# Substitutions in a nanobody against a bacterial plasmid stabilization system protein

The nanobody covered a mostly helical surface of its target, a bacterial plasmid stabilization system protein. Two helical stretches and a neighbouring strand made up the site, where acidic side chains lay among aromatic and aliphatic ones.

Target sequence: MKYNVFFLSDAEEDLYEIFNYKAKNDSVIKADKLLNNIEEVCKSLSNLPNKGHIPPELECISILDYKEIHHLPYRIIYQIINNNVYIHCILDGRRDIQEILLHRLLR

Starting nanobody sequence: EVQLVESGGGLVQPGGSLTLSCAASGFTFRVFRFAWYRQAPGKKRELVAYIFMFGSTDYMKSVKGRFTISRDNAKNSVYLQMNSLRAEDTAVYYCAASRKKGNPDYWGQGTLVTVSS

A model of the two together, with the target as the first chain:
């Protein structure tokens, strides 16, 4: 069974920030490759939507309907609703992202 | 200098097909969203099709199933495949680019599509 993968507005803003940071500090070529790799990882959820785990920041407060996969150092937070995967966040996992997750996912 | 240059417009019979192209330069294509708008004489400009950063699409009702928007990040180009054209599709078609979903930041000059017997 194949799921549709959608990038929500917040996730697209995350990708914009990731691209600009990488392009400024490394190169446009490497920034493009990074986004291609992130896209590939996210789109793999169309075949294996349940391969992620519940983010610890949400699990500890009993929020269990989100899952996480990685493209290190990035954490990719998504939700499965019916036959759709919604990408909510793509955030640098070296940061403390708990406040960001709660603000975006519970509003 | 930012540029969006449309091409592929022309005269076509009802039921026919056209492919519009939009070549983009002067900004980071990869992280922009793109849209095709159209404006018929005496009417307001309207959104026809929209394409997100990673290829998800949205269409106005009257073109859904007939038109397909696509993007090619390697060529910095956006396309609109128009099939089963009708007289009501006659308009100037504009390529638009947006950093955020919503109001476009950049516009092309437009390409005329005329659907007439």
């Amino acid at each position: 069974m194949k799921y549709n993968v959608f990038f929500l507005s917040d996730a697209e803003e995350d990708l914009y920030e990731i691209f600009n940071y990488k392009a400024k500090n490394d190169s446009v070529i490497k920034a493009d490759k990074l986004l291609n790799n992130i896209e590939e990882v996210c789109k793999s959820l169309s075949n294996l939507p349940n391969k992620g785990h519940i983010p610890p920041e949400l699990e500890c407060i009993s929020i269990l309907d989100y899952k996480e996969i990685h493209h290190l150092p990035y954490r990719i937070i998504y939700q499965i609703i019916n036959n759709n995967v919604y990408i909510h966040c793509i955030l640098d996992g070296r940061r403390d992202i708990q406040e960001i997750l709660l603000h975006r996912l519970l509003r | 200098e930012v540029q969006l240059v449309e091409s592929g417009g022309g005269l076509v019979q009802p039921g026919g097909s056209l492919t519009l192209s939009c070549a983009a330069s002067g900004f980071t294509f990869r992280v922009f969203r793109f849209a095709w708008y159209r404006q018929a004489p005496g009417k307001k400009r309207e959104l026809v099709a929209y394409i997100f950063m990673f290829g998800s699409t949205d269409y106005m009702k009257s073109v859904k199933g007939r038109f397909t928007i696509s993007r090619d990040n390697a060529k910095n180009s956006v396309y609109l495949q128009m099939n089963s054209l009708r007289a009501e599709d006659t308009a100037v078609y504009y390529c638009a680019a947006s950093r955020k979903k919503g109001n476009p930041d950049y516009w092309g000059q437009g390409t005329l599509v005329t659907v007439s017997s």

All structures and binding outcomes described here were computed by a predictive model, and none was measured. Residues are numbered sequentially along each chain, not by an antibody scheme. Each variant was built on and compared with the current lead, meaning the best design up to that point, initially the starting nanobody.

## F54Y

In the nanobody's CDR2, Phe54 lay against target Phe7, Leu15 and Glu39 and made a backbone hydrogen bond with Lys43. Replacing it with tyrosine was predicted to improve binding, and this variant became the current lead.

Tyr54 kept that packing, added target Glu12, and exchanged the Lys43 bond for a backbone hydrogen bond with Glu12. It also hydrogen-bonded to Glu39, while nanobody Arg33 gained hydrogen bonds to target Ser9. Tyrosine probably suited this partly greasy, partly acidic spot because it combines a ring with a hydrogen-bond donor.

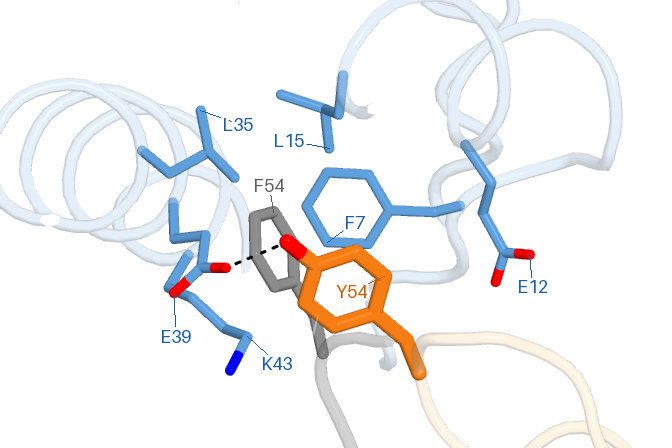
F54Y, with the old side chain in gray, the new one in orange, and target Phe7, Glu12, Leu15, Leu35, Glu39 and Lys43 in blue. In every panel, a dashed line is a polar contact in that particular model; the description keeps to bonds found in a majority of the models.

## F52N

Phe52, also in CDR2, rested against target Glu12 and was changed to asparagine. The variant was predicted to bind far more weakly than the current lead.

No reliable binding arrangement emerged, so there were no new contacts to inspect. A small amide may have been unable to replace the broad ring that covered the glutamate.

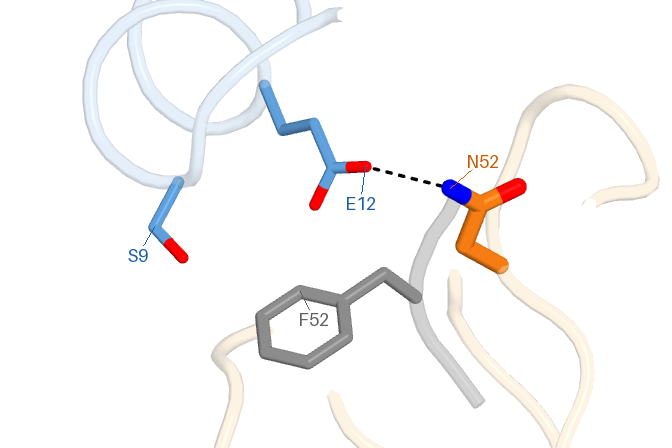
F52N beside target Ser9 and Glu12.

## R33G and F52L

Arg33 in CDR1 hydrogen-bonded to target Ser9 and formed salt bridges with Glu12 and Glu13. It became glycine, while Phe52, which also touched Glu12, became leucine. Together these substitutions were predicted to impair binding severely.

The nanobody could not be placed with any certainty. Removing a positive charge from beside two glutamates was a plausible cause, but the loss could not be divided between the substitutions.

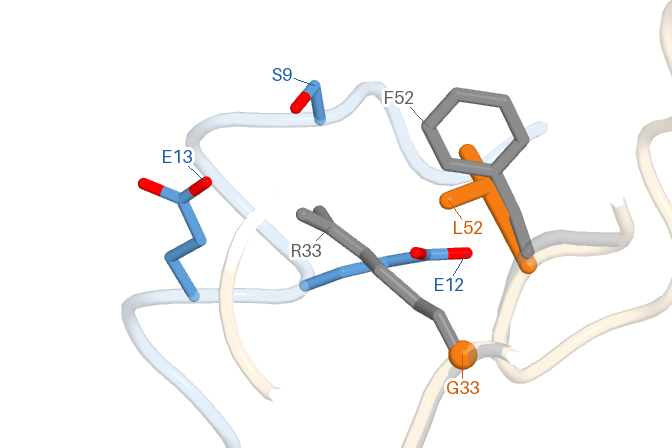
R33G and F52L laid onto the earlier design's pose, with target Ser9, Glu12 and Glu13.

## F52I

Isoleucine alone replaced the Phe52 ring that lay on target Glu12. Predicted binding was much weaker, and the lead stayed as it was.

The complex had no well-defined geometry. Since both a polar and an aliphatic replacement had fared poorly, the position probably depended on the size and flat shape of phenylalanine, beyond hydrophobicity alone.

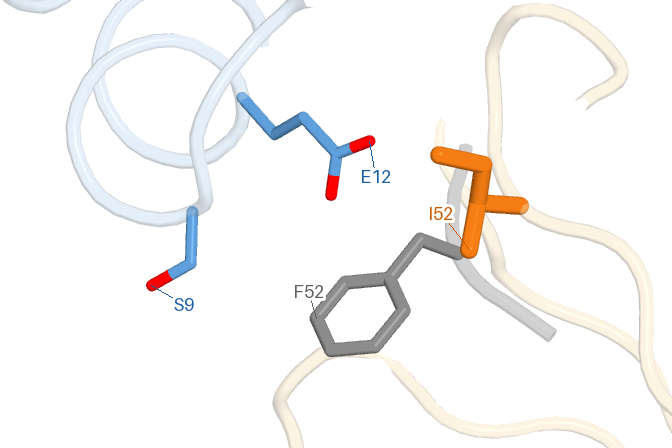
F52I near target Ser9 and Glu12.

## M53Y

Met53 in CDR2 touched target Glu12 and Leu15 and made a backbone hydrogen bond with Glu12. With tyrosine in its place, the nanobody was predicted to bind far more weakly.

The modelled placement was too uncertain to interpret. Methionine is slim and flexible, and a rigid ring may not have fitted the same space.

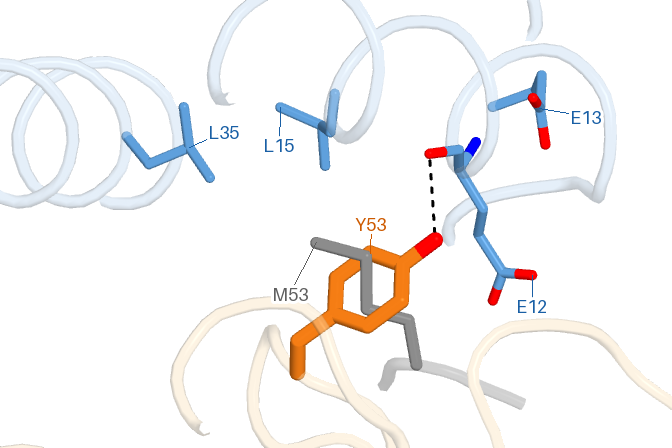
M53Y among target Glu12, Glu13, Leu15 and Leu35.

## V31I and Y54F

Val31 in CDR1, seated against target Tyr16 and Phe19, became isoleucine. Tyr54, with its hydrogen bonds to target Glu12 and Glu39, returned to phenylalanine. The pair was predicted to impair binding and was not kept.

Ile31 touched the same two rings as valine. Phe54 resumed its original contacts, and nanobody Arg33 lost its bonds to target Ser9 and Glu13, although nanobody Arg99 gained a salt bridge with Glu13. Undoing F54Y could have accounted for the decline, leaving the effect of isoleucine unclear.

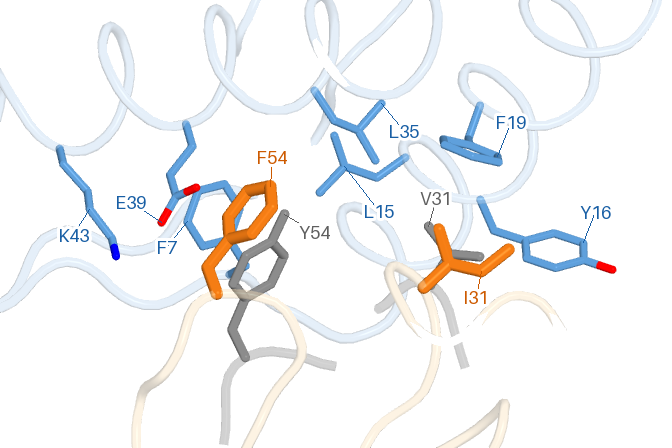
Y54F and V31I with target residues including Phe7, Tyr16, Phe19 and Glu39.

## R33T

Threonine was substituted for Arg33, the CDR1 residue that engaged target Ser9, Glu12 and Glu13. This single change was predicted to weaken binding greatly.

It yielded no trustworthy model of the complex. Threonine can form hydrogen bonds, but it is short and neutral, and probably could neither span these residues nor complement their charge.

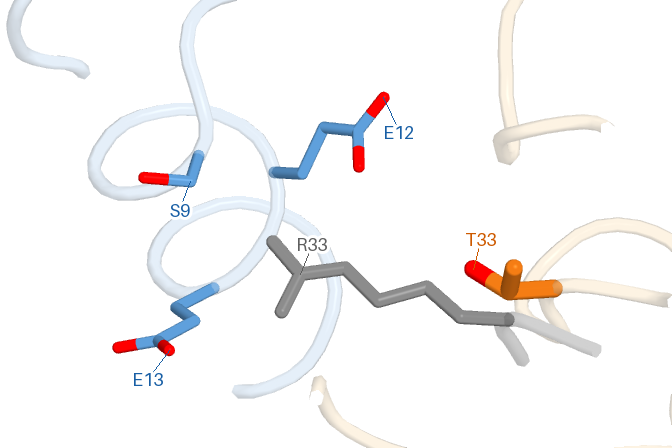
R33T facing target Ser9, Glu12 and Glu13.

## R30L

Arg30 in CDR1 formed salt bridges with target Asp32 and Glu39, hydrogen-bonded to Asn36 and the Asp32 backbone, and lay along Leu35. The leucine variant was predicted to bind much more weakly.

Its position on the target was unresolved. Leucine might have imitated the hydrocarbon stem of arginine, but it had nothing to offer the two carboxylates.

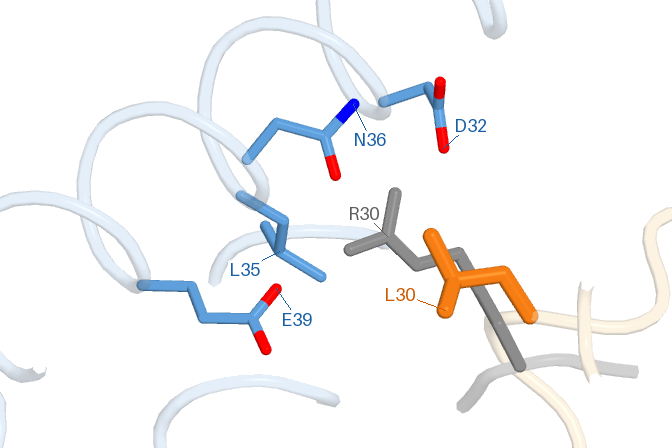
R30L with target Asp32, Leu35, Asn36 and Glu39.

## V31F and K100H

This variant put phenylalanine at Val31, next to target Tyr16 and Phe19, and histidine at Lys100, a CDR3 residue resting on target Glu13. The combination was predicted to impair binding heavily.

Phe31 kept both aromatic neighbours and reached target Leu35, whereas His100 only grazed Glu13. Nanobody Thr28 lost contact with target Phe19 and Arg33 lost its bonds to Ser9, though Arg99 gained a salt bridge with Glu13. The larger ring may have displaced CDR1, but the histidine could also have contributed.

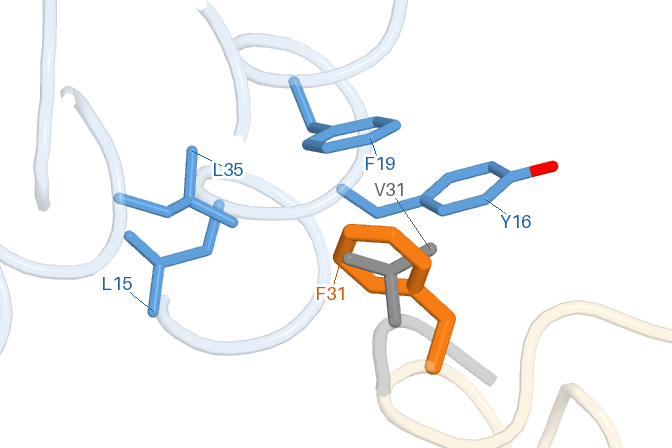
V31F among target Leu15, Tyr16, Phe19 and Leu35.

## F52N and Y54W

Two CDR2 rings changed together. Phe52, on target Glu12, became asparagine, and Tyr54, against target Phe7, Glu12, Leu15 and Glu39, became tryptophan. Far weaker binding was predicted.

No dependable arrangement was found for the two proteins. F52N alone had produced the same outcome, so this variant said little about tryptophan.

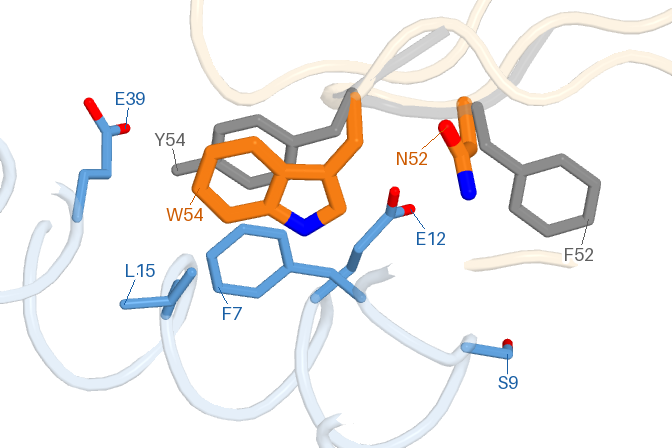
Y54W and F52N superimposed on the earlier design's pose, with target Phe7, Ser9, Glu12, Leu15 and Glu39.

## S56N and S98A

Neither Ser56 in CDR2 nor Ser98 in CDR3 had a consistent contact with the target. With asparagine and alanine in these respective places, the nanobody was predicted to bind more tightly, and both substitutions joined Tyr54 in the current lead.

Asn56 merely brushed target Phe6 and Phe7, and Ala98 made no lasting contact, so the interface did not explain the gain. An effect on loop conformation was possible, but neither substitution was tested alone.

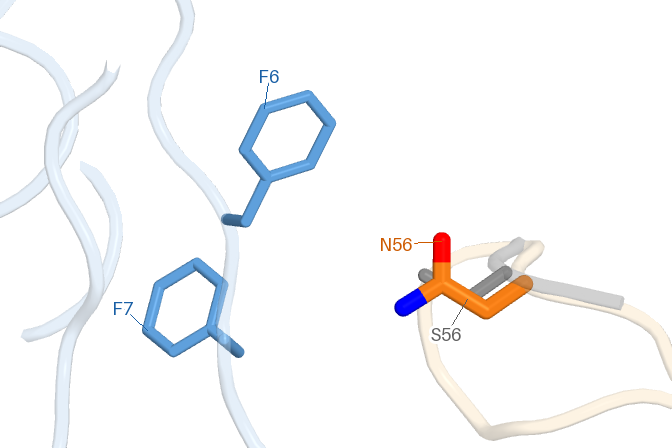
S56N near target Phe6 and Phe7.

## V31W and N56G

Tryptophan replaced Val31 at target Tyr16 and Phe19, and glycine replaced Asn56, which had lightly touched target Phe6 and Phe7. The variant was predicted to bind far more weakly than the new lead.

Trp31 left Tyr16, contacted target Phe19, Leu35, Asn36 and Glu39, and hydrogen-bonded to Asp32. Nanobody Arg30 lost its Asp32 salt bridge and Leu35 contact, suggesting that the indole had intruded on its neighbour's site. Gly56 had no stable target partner, and its share in the loss was unknown.

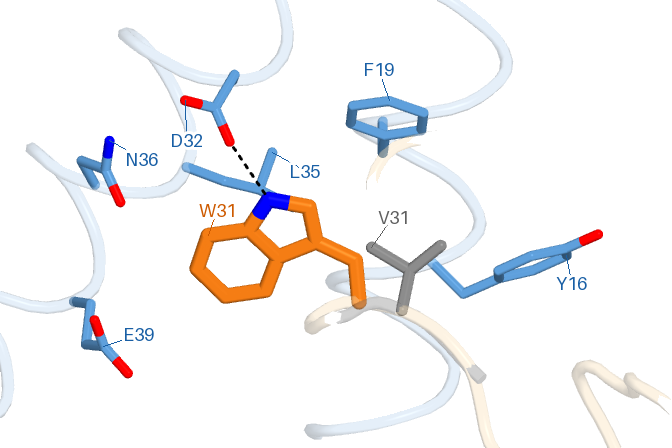
V31W with target Tyr16, Phe19, Asp32, Leu35, Asn36 and Glu39.

## R99A

In the current lead, Arg99 of CDR3 leaned on target Tyr16 without forming a salt bridge. Shortening it to alanine was predicted to improve binding, and the substitution was carried forward.

Ala99 still touched Tyr16. Nanobody Lys100 now lay against target Glu17 and formed a salt bridge with it, and nanobody Lys101 gained a backbone hydrogen bond with target Glu13. Removing the bulky side chain probably let the neighbouring lysines settle against the acidic helix.

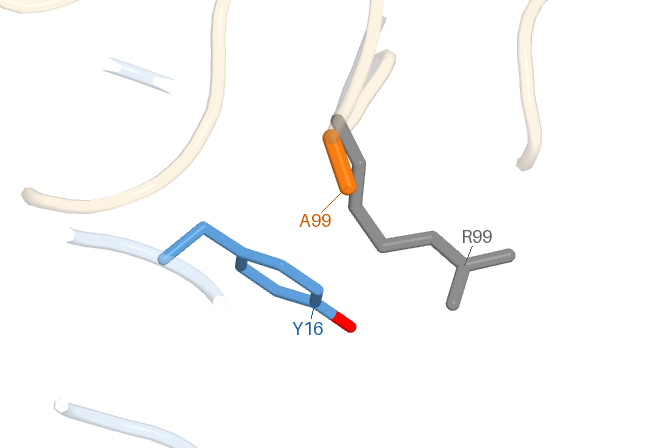
R99A beside target Tyr16.

## R33W

Arg33, still bonded to target Ser9, Glu12 and Glu13, was exchanged for tryptophan. The variant was predicted to bind more weakly, so arginine stayed.

Trp33 covered all three residues and hydrogen-bonded to Glu12, and nanobody Lys101 gained a hydrogen bond to Ser9. However, the arginine's salt bridges were gone, Phe52 lost target Glu12, and Lys100 lost target Glu17. Tryptophan's reach may have preserved a defined interface where threonine's had not, without making up for the charge.

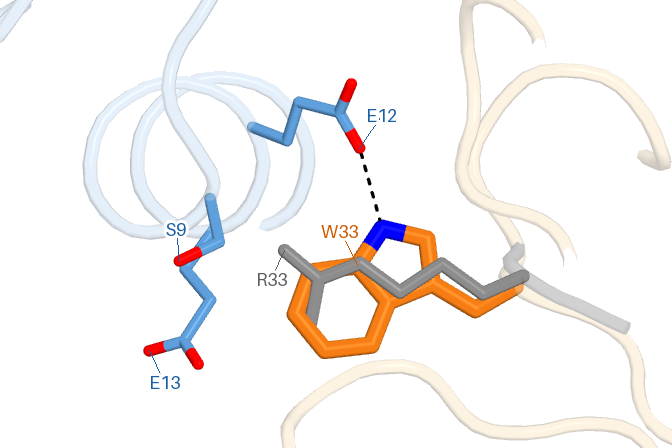
R33W against target Ser9, Glu12 and Glu13.

## R30N and Y54R

Asparagine replaced Arg30, which bridged target Asp32 and Glu39, and arginine replaced Tyr54, which sat against target Phe7, Glu12, Leu15 and Glu39. These substitutions were predicted to impair binding severely.

The nanobody had no convincing placement. Moving the positive charge to CDR2 apparently did not compensate for losing both the original salt bridges and the ring, though their separate costs were unknown.

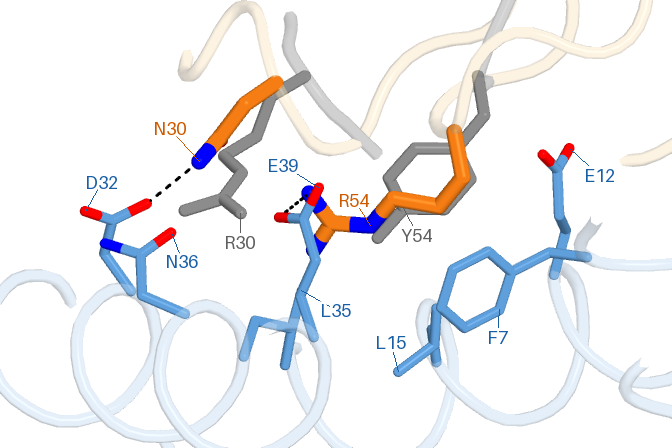
Y54R and R30N with target residues including Phe7, Glu12, Asp32 and Glu39.

## R30L on the updated lead

Leucine again replaced Arg30, which in this lead still contacted target Asp32, Leu35, Asn36 and Glu39. As before, the variant was predicted to bind far more weakly.

Once more the complex could not be modelled reliably, suggesting that the intervening gains had not relieved the dependence on this arginine.

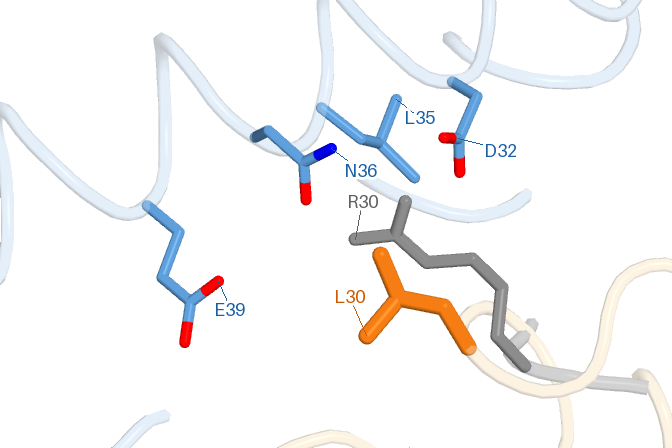
R30L alongside target Asp32, Leu35, Asn36 and Glu39.

## The final design: F54Y, S56N, S98A and R99A

The best design of the series carried these four substitutions. It had a well-defined modelled interface and was predicted to bind far more tightly than the starting nanobody.

Final nanobody sequence: EVQLVESGGGLVQPGGSLTLSCAASGFTFRVFRFAWYRQAPGKKRELVAYIFMYGNTDYMKSVKGRFTISRDNAKNSVYLQMNSLRAEDTAVYYCAAAAKKGNPDYWGQGTLVTVSS

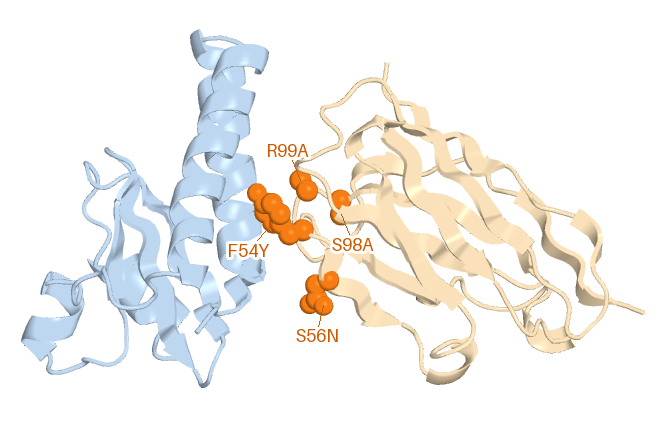
The whole final complex, with the target in pale blue, the nanobody in pale orange, and side chains that differ from the start as orange spheres.

## What the predictions favored

The predictions favored long, positive side chains placed where they could pair with the target's acids. Nanobody Arg30 served Asp32 and Glu39, Arg33 served Glu12 and Glu13, and Lys100 served Glu17. Charge was not useful everywhere, since alanine did better than arginine at nanobody position 99, against target Tyr16.

In CDR2, the preferred side chains were phenylalanine at 52, flexible methionine at 53, and tyrosine at 54, which together covered target Phe7, Glu12, Leu15 and Glu39. In CDR1, Thr28, a compact Val31 and Phe32 covered the aromatic patch formed by target Tyr16 and Phe19. Nanobody Asn56 and Ala98 were favored as a pair, for reasons the contacts left open.

The predictions argued against neutral replacements for Arg30 or Arg33, smaller non-aromatic residues at 52, and tyrosine at 53. Large rings at 31 also looked best avoided, although they were only tested alongside other substitutions. They reached more of the target themselves, while neighbouring CDR1 residues lost contacts.